# Sequence changes and predicted binding in a minibinder against an epimerase/dehydratase domain protein

The target is an NAD-dependent epimerase/dehydratase domain-containing protein from Alphaproteobacteria; the sequence shown may be one domain of it.

Target sequence: MAERLAWDIAAREGLRLTTINPSFILGPPLDDRFGSSVGLVRRVLRGRDPMVPRLGISLVDVRDVALAHRRALERAGTVGERFAVAGGSLWLTDWGRILKEIYPRRRMPTRAAPLPILRILALFDREIRAALPAVGQMEQVASDKARRVLGIDFIAPREALIAAAGVLVSRGLV

The binder is a minibinder of 71 residues.

Starting design: MKKWALLLSVKEKDKDGKEKEKQILFVIKNGKVIKAIEIDGGKATPLESSDFSFDVLQYKQYILEELEELK

In silico complex, binder last:
Amino acid sequence: MAERLAWDIAAREGLRLTTINPSFILGPPLDDRFGSSVGLVRRVLRGRDPMVPRLGISLVDVRDVALAHRRALERAGTVGERFAVAGGSLWLTDWGRILKEIYPRRRMPTRAAPLPILRILALFDREIRAALPAVGQMEQVASDKARRVLGIDFIAPREALIAAAGVLVSRGLV
Amino acid sequence: MKKWALLLSVKEKDKDGKEKEKQILFVIKNGKVIKAIEIDGGKATPLESSDFSFDVLQYKQYILEELEELK
């Protein structure tokens, strides 16, 4: 529906159109204001949750998302094409484990909460409730087309996570 | 000169915590974003900077910085 409208607008206005479909975007925020994506990193860093759901999240660094937009304008064969952009996947427990290595004095969740506990907590927490359908699954997003056509060597998901966390810690936002 | 459109599809959570896909169409001429259009529920709405979520503002700024590399 919505993508069809974008194609209709492009046809009507004579625009060349390329679609970039990122997975969960991390990477360094440019300022102190950030939304739910970087906010999840902040929640992990603050260490108020003893456990996290077993969620496997496909990640991409915002710098690669931006590069994909530039490459779409530079490269042949991009008009009328869609590009999924993703650098790889991590379990949410991996976020805590990775960041604990870097910030060992911080308390962080490194263990997955059992599903029965999550179901109880979901009665009181909308974020947990929204996550229940995906528990136990590792989201994978294939980005082979972007690697081939746009020439992107994606930043590893570990590095995107560390970059986001680094900005939050250095700017005192945790 | 011809204009280029880049459609960015992002997933954001609504007020109930449910994942919702939002689409932003960036119209680009001479390496600059000259227009941004939100596409939601089959409706196209022109966007001003104050209408973007903080995530989308960050993405737009990163995209603009990359487009400067086009010369």

All structures and outcomes here are computed, not measured: each change in binding reflects how favorably a prediction model rates that variant's interface. Whether any design binds in reality is unknown.

In the starting model, binder strand 1 pairs with the target strand R16 to I20 through backbone hydrogen bonds. W4 lies against target R16, L73 and V79, while L6 and L8 reach H69. The binder's long helix covers a second region. At its start, F54 and D55 meet target R33 to S36. In its middle, Q58, Q61 and Y62 line the loop P28 to L30. Towards its end, I63, E66 and L70 face the target helix carrying A66, H69 and R70, with E66 forming a salt bridge to R70.

Each step below is compared with the parent sequence, meaning the best design so far.

## 1. F54W/Q58F/Q61Y/Y62W

These mutations all lie in the first half of the helix. The interaction between the target and the F54W/Q58F/Q61Y/Y62W variant is predicted to suffer, and the parent sequence is retained. W54 keeps R33 but loses F34. F58 gives up Q58's hydrogen bond to the backbone of L30 and spreads over I25, P28, P29, V38 and V62. Y61 still touches L30; W62 keeps its bond to the backbone of P28 but leaves L30. The bulkier tryptophans possibly fit less well here, though no mutation is tested alone.

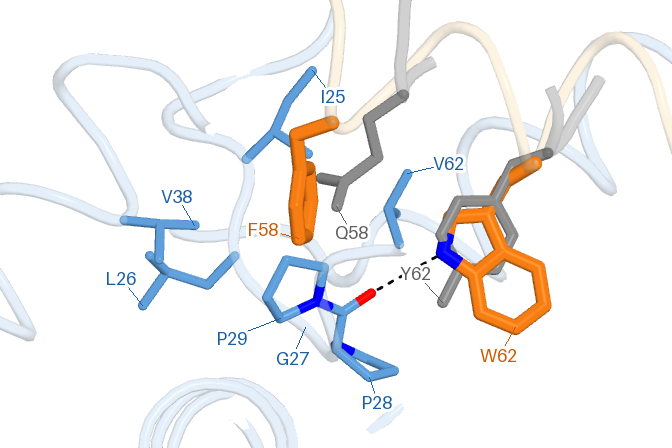
Close-up of Q58F and Y62W with target residues I25, L26, G27, P28, P29, V38 and V62; the old side chain is gray, the new one orange and the target blue. Dashes in these pictures mark polar contacts in a single prediction; some don't hold up in repeat predictions, and the text doesn't count them.

## 2. L7F/K11S/E65R/E69L

Positions 7 and 11 are in strand 1; 65 and 69 are in the helix. Relative to the parent sequence, L7F/K11S/E65R/E69L is not expected to alter the association with the target appreciably, and the parent is kept. F7 retains L7's contacts with A6 and T19 and adds E3. L69 still meets R70, while positions 11 and 65 have little contact before or after. The larger F7 probably gains too little to matter, or its gain is offset elsewhere.

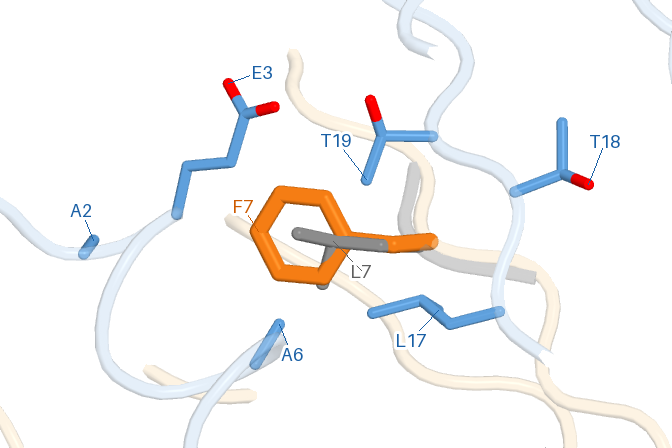
Close-up of L7F with target residues A2, E3, A6, L17, T18 and T19.

## 3. K2Y/I63Y/L67A/E69P

K2 sits in the loop before strand 1, and the other three positions are in the helix. All told, the K2Y/I63Y/L67A/E69P variant is predicted to bind the target far more weakly, so the parent stays in place. In the parent, K2 lies beside R16, I63 rests on A66 and H69, L67 grazes R70 and L73, and E69 touches R70. The model finds no reliable placement for the variant, so its new contacts cannot be read. Proline tends to disrupt helices, which makes E69P a plausible contributor, but the mutations are not separated.

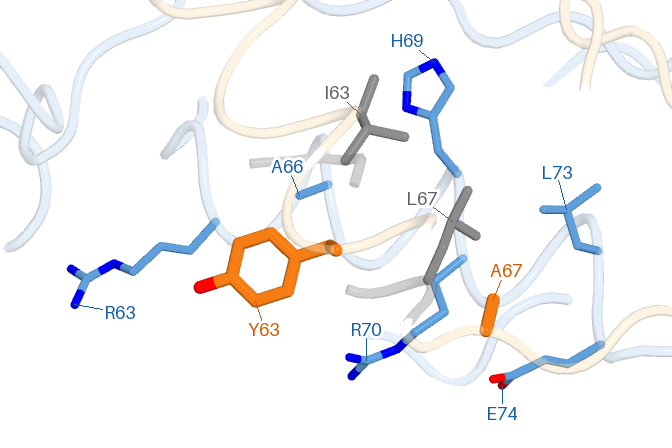
Close-up of I63Y and L67A with target residues R63, A66, H69, R70, L73 and E74.

## 4. L7Y/V10F/K43Y/Q58Y

Three aromatics enter the strands, at positions 7, 10 and 43, and one enters the helix at 58. In the L7Y/V10F/K43Y/Q58Y variant, the binder's hold on the target is predicted to be much weaker, and the parent is unchanged. Y7 keeps the neighbors of L7 and adds contact with E3, including a hydrogen bond to its backbone. Y58 exchanges L30 for V38, V62 and the backbone of G27. F10 and Y43 remain at the margin. These contacts do not explain so large a fall.

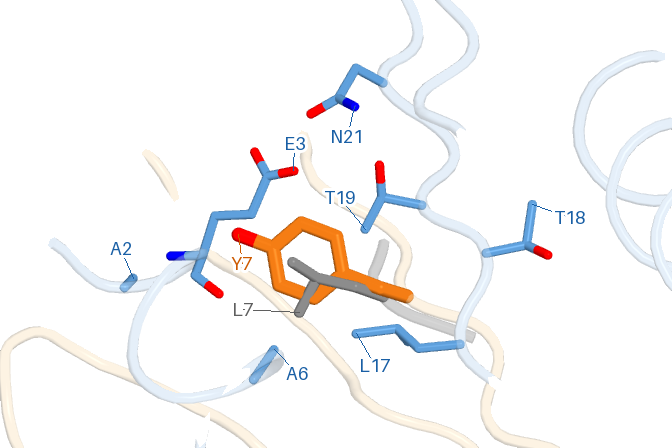
Close-up of L7Y with target residues A2, E3, A6, L17, T18, T19 and N21.

## 5. V10D/D16S/I63L/E65A

V10 is in strand 1, D16 in the following loop, and I63 and E65 in the helix. The interaction between the target and the V10D/D16S/I63L/E65A variant is predicted to suffer badly; the parent sequence carries on. Before the change, I63 rests on A66 and H69, while V10, D16 and E65 only skim P22, R126 and L30. Afterwards the modelled position is too uncertain to interpret. D10 places a charge where a nonpolar side chain had been, which may contribute, but the cause remains open.

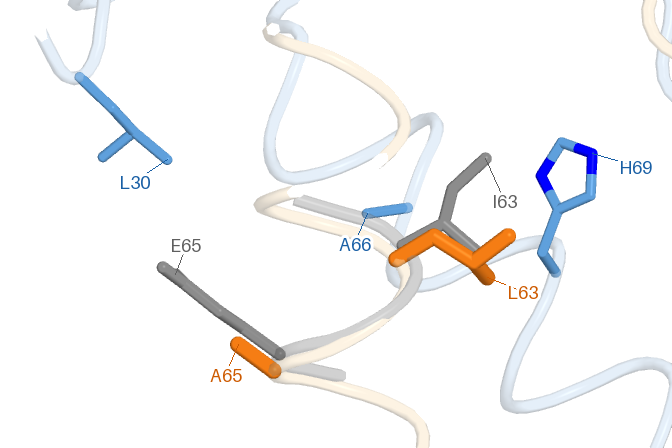
Close-up of I63L and E65A with target residues L30, A66 and H69.

## 6. E66M

E66 lies in the second half of the helix, facing the target helix. Relative to the parent sequence, E66M is predicted to weaken the association with the target, and E66 is kept. M66 still touches A66, L67 and R70, so the nonpolar contact survives. What disappears is the salt bridge from E66 to R70. As this mutation stands alone, the loss of a polar partner for R70 is the likely reason.

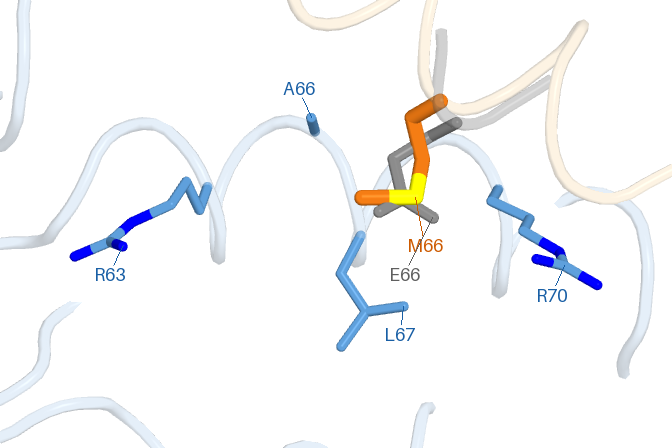
Close-up of E66M with target residues R63, A66, L67 and R70.

## 7. Q61R

Position 61 is in the middle of the helix, above the target loop. All told, the Q61R variant is predicted to bind the target more strongly, and it becomes the parent sequence. Q61 only rests on L30. R61 keeps that contact and adds a salt bridge with D31. The new pairing of opposite charges probably accounts for the gain. D55 also picks up hydrogen bonds to S37 in this model.

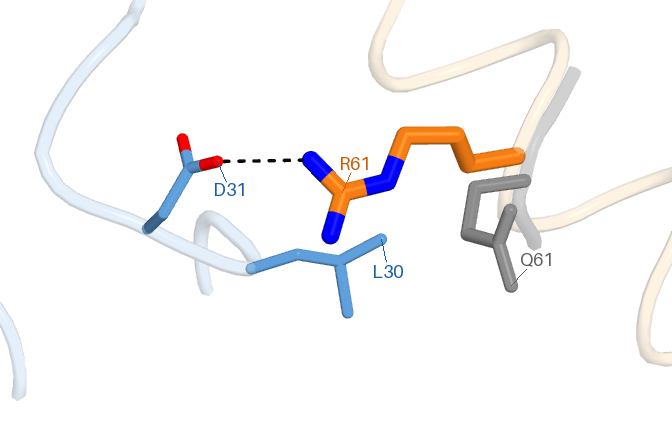
Close-up of Q61R with target residues L30 and D31.

## 8. S9V/I28R/G42T/Y59L

These positions span strand 1, strand 2, a loop and the helix. In the S9V/I28R/G42T/Y59L variant, the binder's hold on the target is predicted to be weaker, so the Q61R design remains the parent. V9 keeps the backbone pairing with I20 and gains contact with N21. R28 still lies on L73, and T42 stays marginal at L5. L59 swaps I25 for V65 while keeping V62. The salt bridge between D16 and R126 is lost. Placing a charge against nonpolar L73 may be costly, but the mutations cannot be told apart.

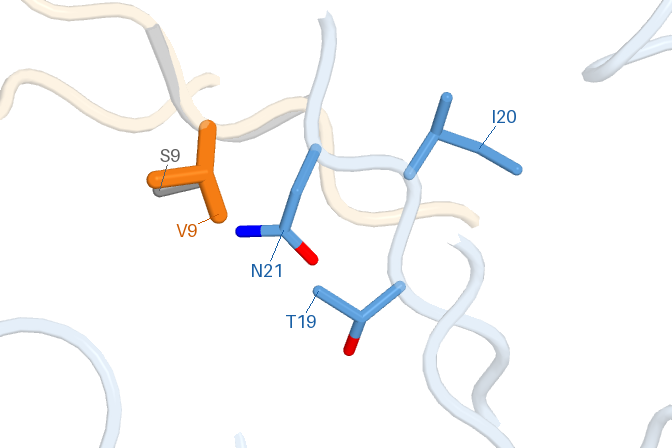
Close-up of S9V with target residues T19, I20 and N21.

## 9. K2R

K2 is in the loop ahead of strand 1, next to target R16. The interaction between the target and the K2R variant is predicted to suffer, and K2 stays. Both K2 and R2 lie against R16, and both are positively charged, so the swap offers R16 no opposite charge. That may explain why nothing is gained, but the contacts do not show clearly why binding is expected to fall.

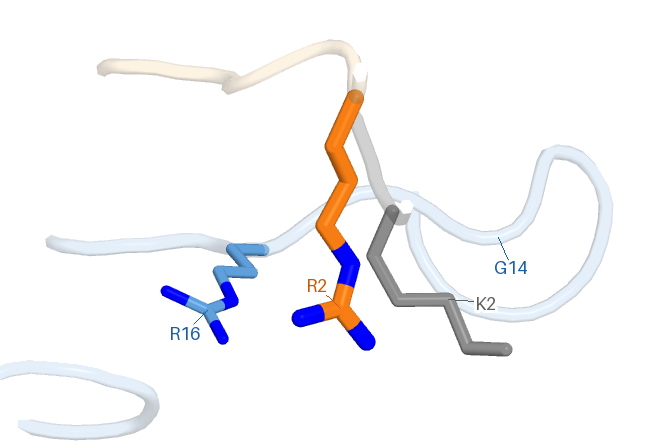
Close-up of K2R with target residues G14 and R16.

## 10. A5M

A5 is in strand 1, where its backbone pairs with R16 and T18. Relative to the parent sequence, A5M is predicted to weaken the association with the target, and A5 is retained. M5 keeps the backbone pairing and the contacts with L15 and L17, and reaches A10 as well. Meanwhile L25 loses I9, and V27 loses L15. The longer side chain probably crowds its neighbors in strand 2.

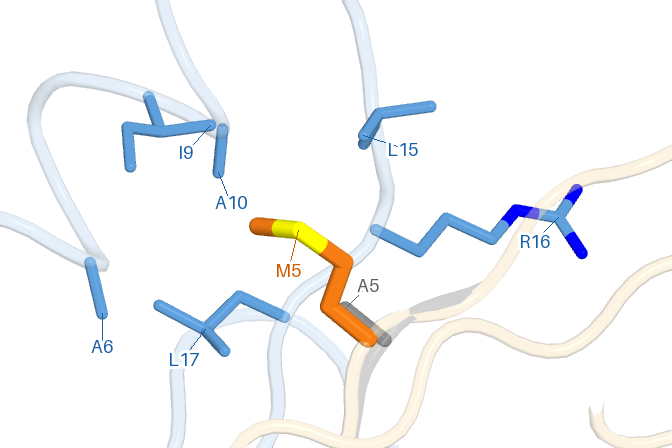
Close-up of A5M with target residues A6, I9, A10, L15, R16 and L17.

## 11. L8Y/D16I/D55Q/R61L

L8 is in strand 1, D16 in a loop, and D55 and R61 in the helix. All told, the L8Y/D16I/D55Q/R61L variant is predicted to bind the target far more weakly, and the parent is kept. In the parent, L8 covers P22 and H69, D16 pairs with R126, D55 hydrogen-bonds around G35 to S37, and R61 pairs with D31. The variant has no dependable modelled placement. Three of its mutations remove charges that had polar partners, a likely but unseparated cause.

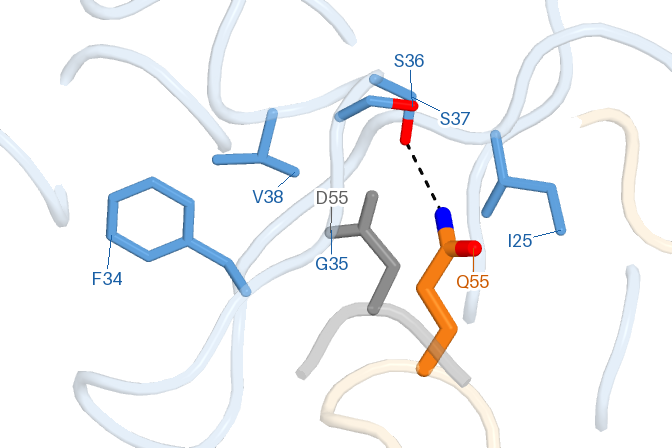
Close-up of D55Q with target residues I25, F34, G35, S36, S37 and V38.

## 12. K2D/G17I/Y62F/I63N

K2 is in the first loop, G17 at the start of strand 2, and Y62 and I63 in the helix. In the K2D/G17I/Y62F/I63N variant, the binder's hold on the target is predicted to be much weaker; the parent stands. Y62 had hydrogen-bonded to the backbone of P28 and covered L30, V62 and R63, while I63 met A66 and H69. The new arrangement is not resolved with confidence. F62 lacks the hydroxyl needed for that bond, and N63 is polar where I63 was not; either may matter.

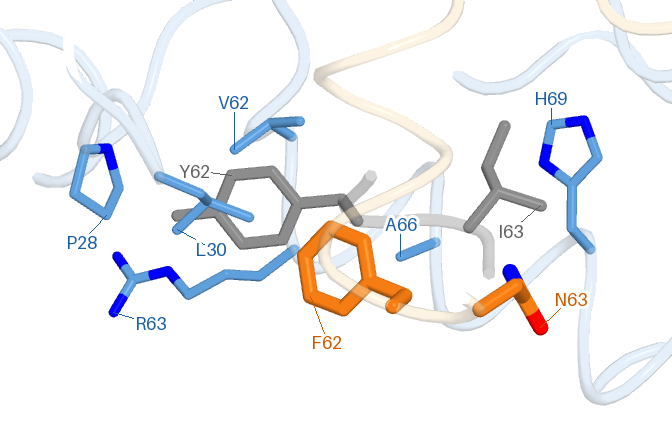
Close-up of Y62F and I63N with target residues P28, L30, V62, R63, A66 and H69.

## 13. D55N

D55 is near the start of the helix, beside target G35 to S37. The interaction between the target and the D55N variant is predicted to suffer, and D55 is kept. D55 hydrogen-bonds to S37 and to the backbone of G35, S36 and S37. N55 loses all of these and only skims R33, F34 and G35, while F54 loses F34. Asparagine is similar in size but uncharged, so the negative charge is probably what this site rewards.

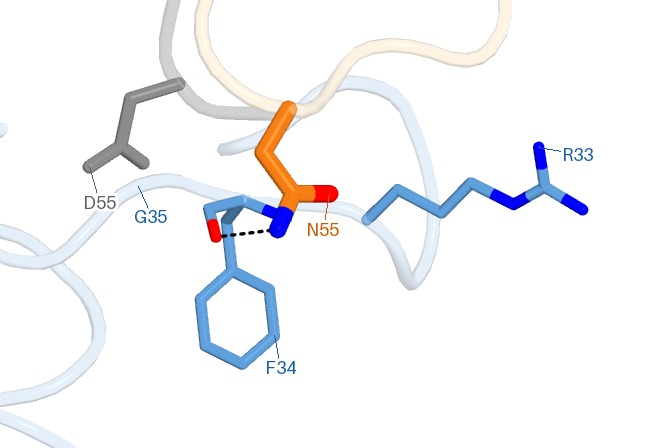
Close-up of D55N, with the old binder laid onto the new pose, and target residues R33, F34 and G35.

## 14. W4R/L7N/E66Q/E69K

Positions 4 and 7 are in strand 1; 66 and 69 are in the helix. Relative to the parent sequence, W4R/L7N/E66Q/E69K is predicted to strengthen the association with the target, and it becomes the new parent. R4 keeps W4's contacts with R16, L73 and V79 and adds hydrogen bonds to T18, T78 and the backbone of R16 and A72. N7 keeps A6 and T19 but leaves E3. Q66 replaces the salt bridge to R70 with a hydrogen bond, and K69 rests on R70 despite the like charge. R4's added polar contacts are the clearest candidate, though the credit is shared.

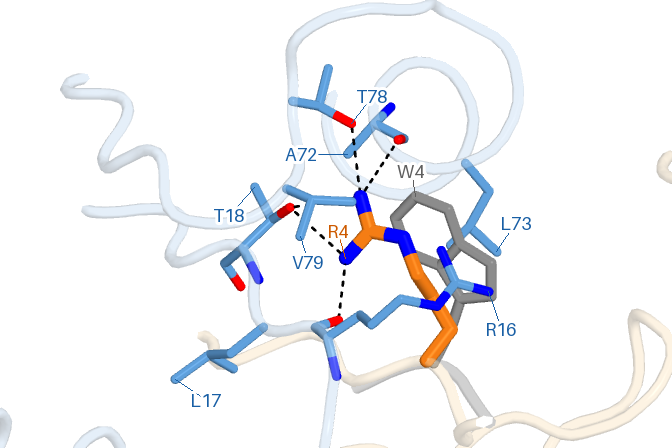
Close-up of W4R with target residues R16, L17, T18, A72, L73, T78 and V79.

## 15. K2D/S9I/E38Q/Q58M

K2 is in the first loop, S9 in strand 1, E38 in strand 3 and Q58 in the helix. All told, the K2D/S9I/E38Q/Q58M variant is predicted to bind the target more strongly, and it replaces the parent sequence. D2 forms a salt bridge with R16, where K2 had only lain alongside. I9 keeps the backbone pairing with I20 and adds T19 and N21. M58 gives up hydrogen bonds to D31 and the backbone of L30 and R33, resting instead on P29 and V62. Position 38 does not meet the target. The opposite charge at R16 probably helps, but nothing isolates it.

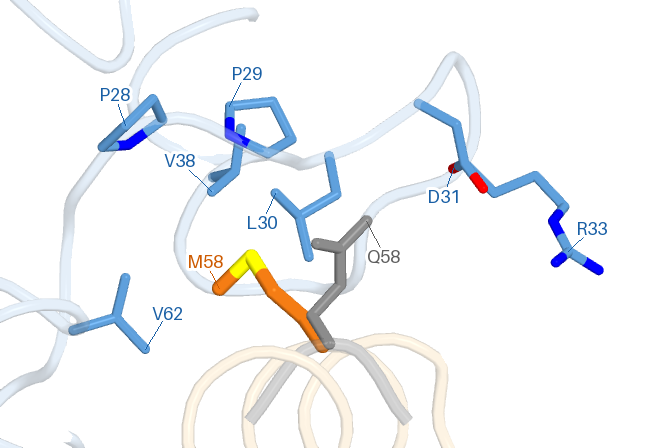
Close-up of Q58M with target residues P28, P29, L30, D31, R33, V38 and V62.

## The best design and what the target favors

The step 15 design is the overall best, with predicted binding far stronger than that of the starting design.

Final design: MDKRALNLIVKEKDKDGKEKEKQILFVIKNGKVIKAIQIDGGKATPLESSDFSFDVLMYKRYILEQLEKLK

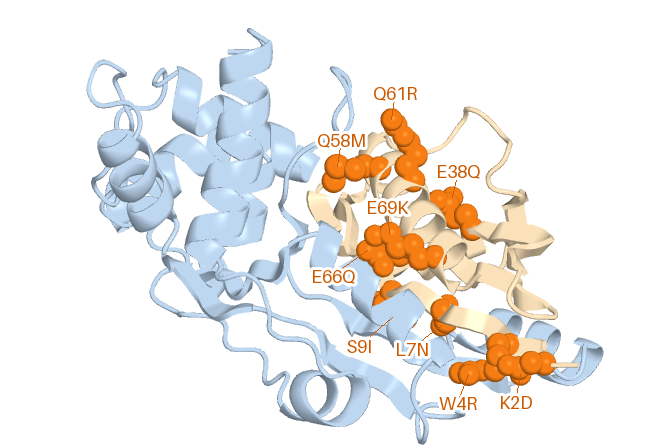
The whole final complex, with the target pale blue, the binder pale orange, and the side chains that differ from the start shown as orange spheres.

The predictions favor a binder that pairs strand 1 with target R16 to I20 and lays its helix across the P28 to S37 segment and the helix around H69 and R70.

Charge and polarity give the clearest lessons. Position 61 wants arginine, to meet D31 while resting on L30. Position 55 wants aspartate beside G35 to S37; asparagine alone is predicted to be worse. Position 66 needs a polar partner for R70: methionine alone loses ground, while glutamine appears in a favored combination. At position 2, aspartate suits R16 in the best design, but it also appears in a failed combination, and arginine alone does not help.

In strand 1, position 5 should stay small. Arginine at 4 and isoleucine at 9 look useful, but only as parts of combinations. Position 7 accepts asparagine in a favored set, whereas phenylalanine brings no gain and tyrosine belongs to a poor one.

In the helix, Y62 and I63 are best left alone, since every set that changes them is predicted to do worse. Methionine at 58 appears in the best design, while phenylalanine and tyrosine there appear only in weaker ones. Proline at 69 is best avoided. These helix lessons remain tentative, because the mutations were tested together.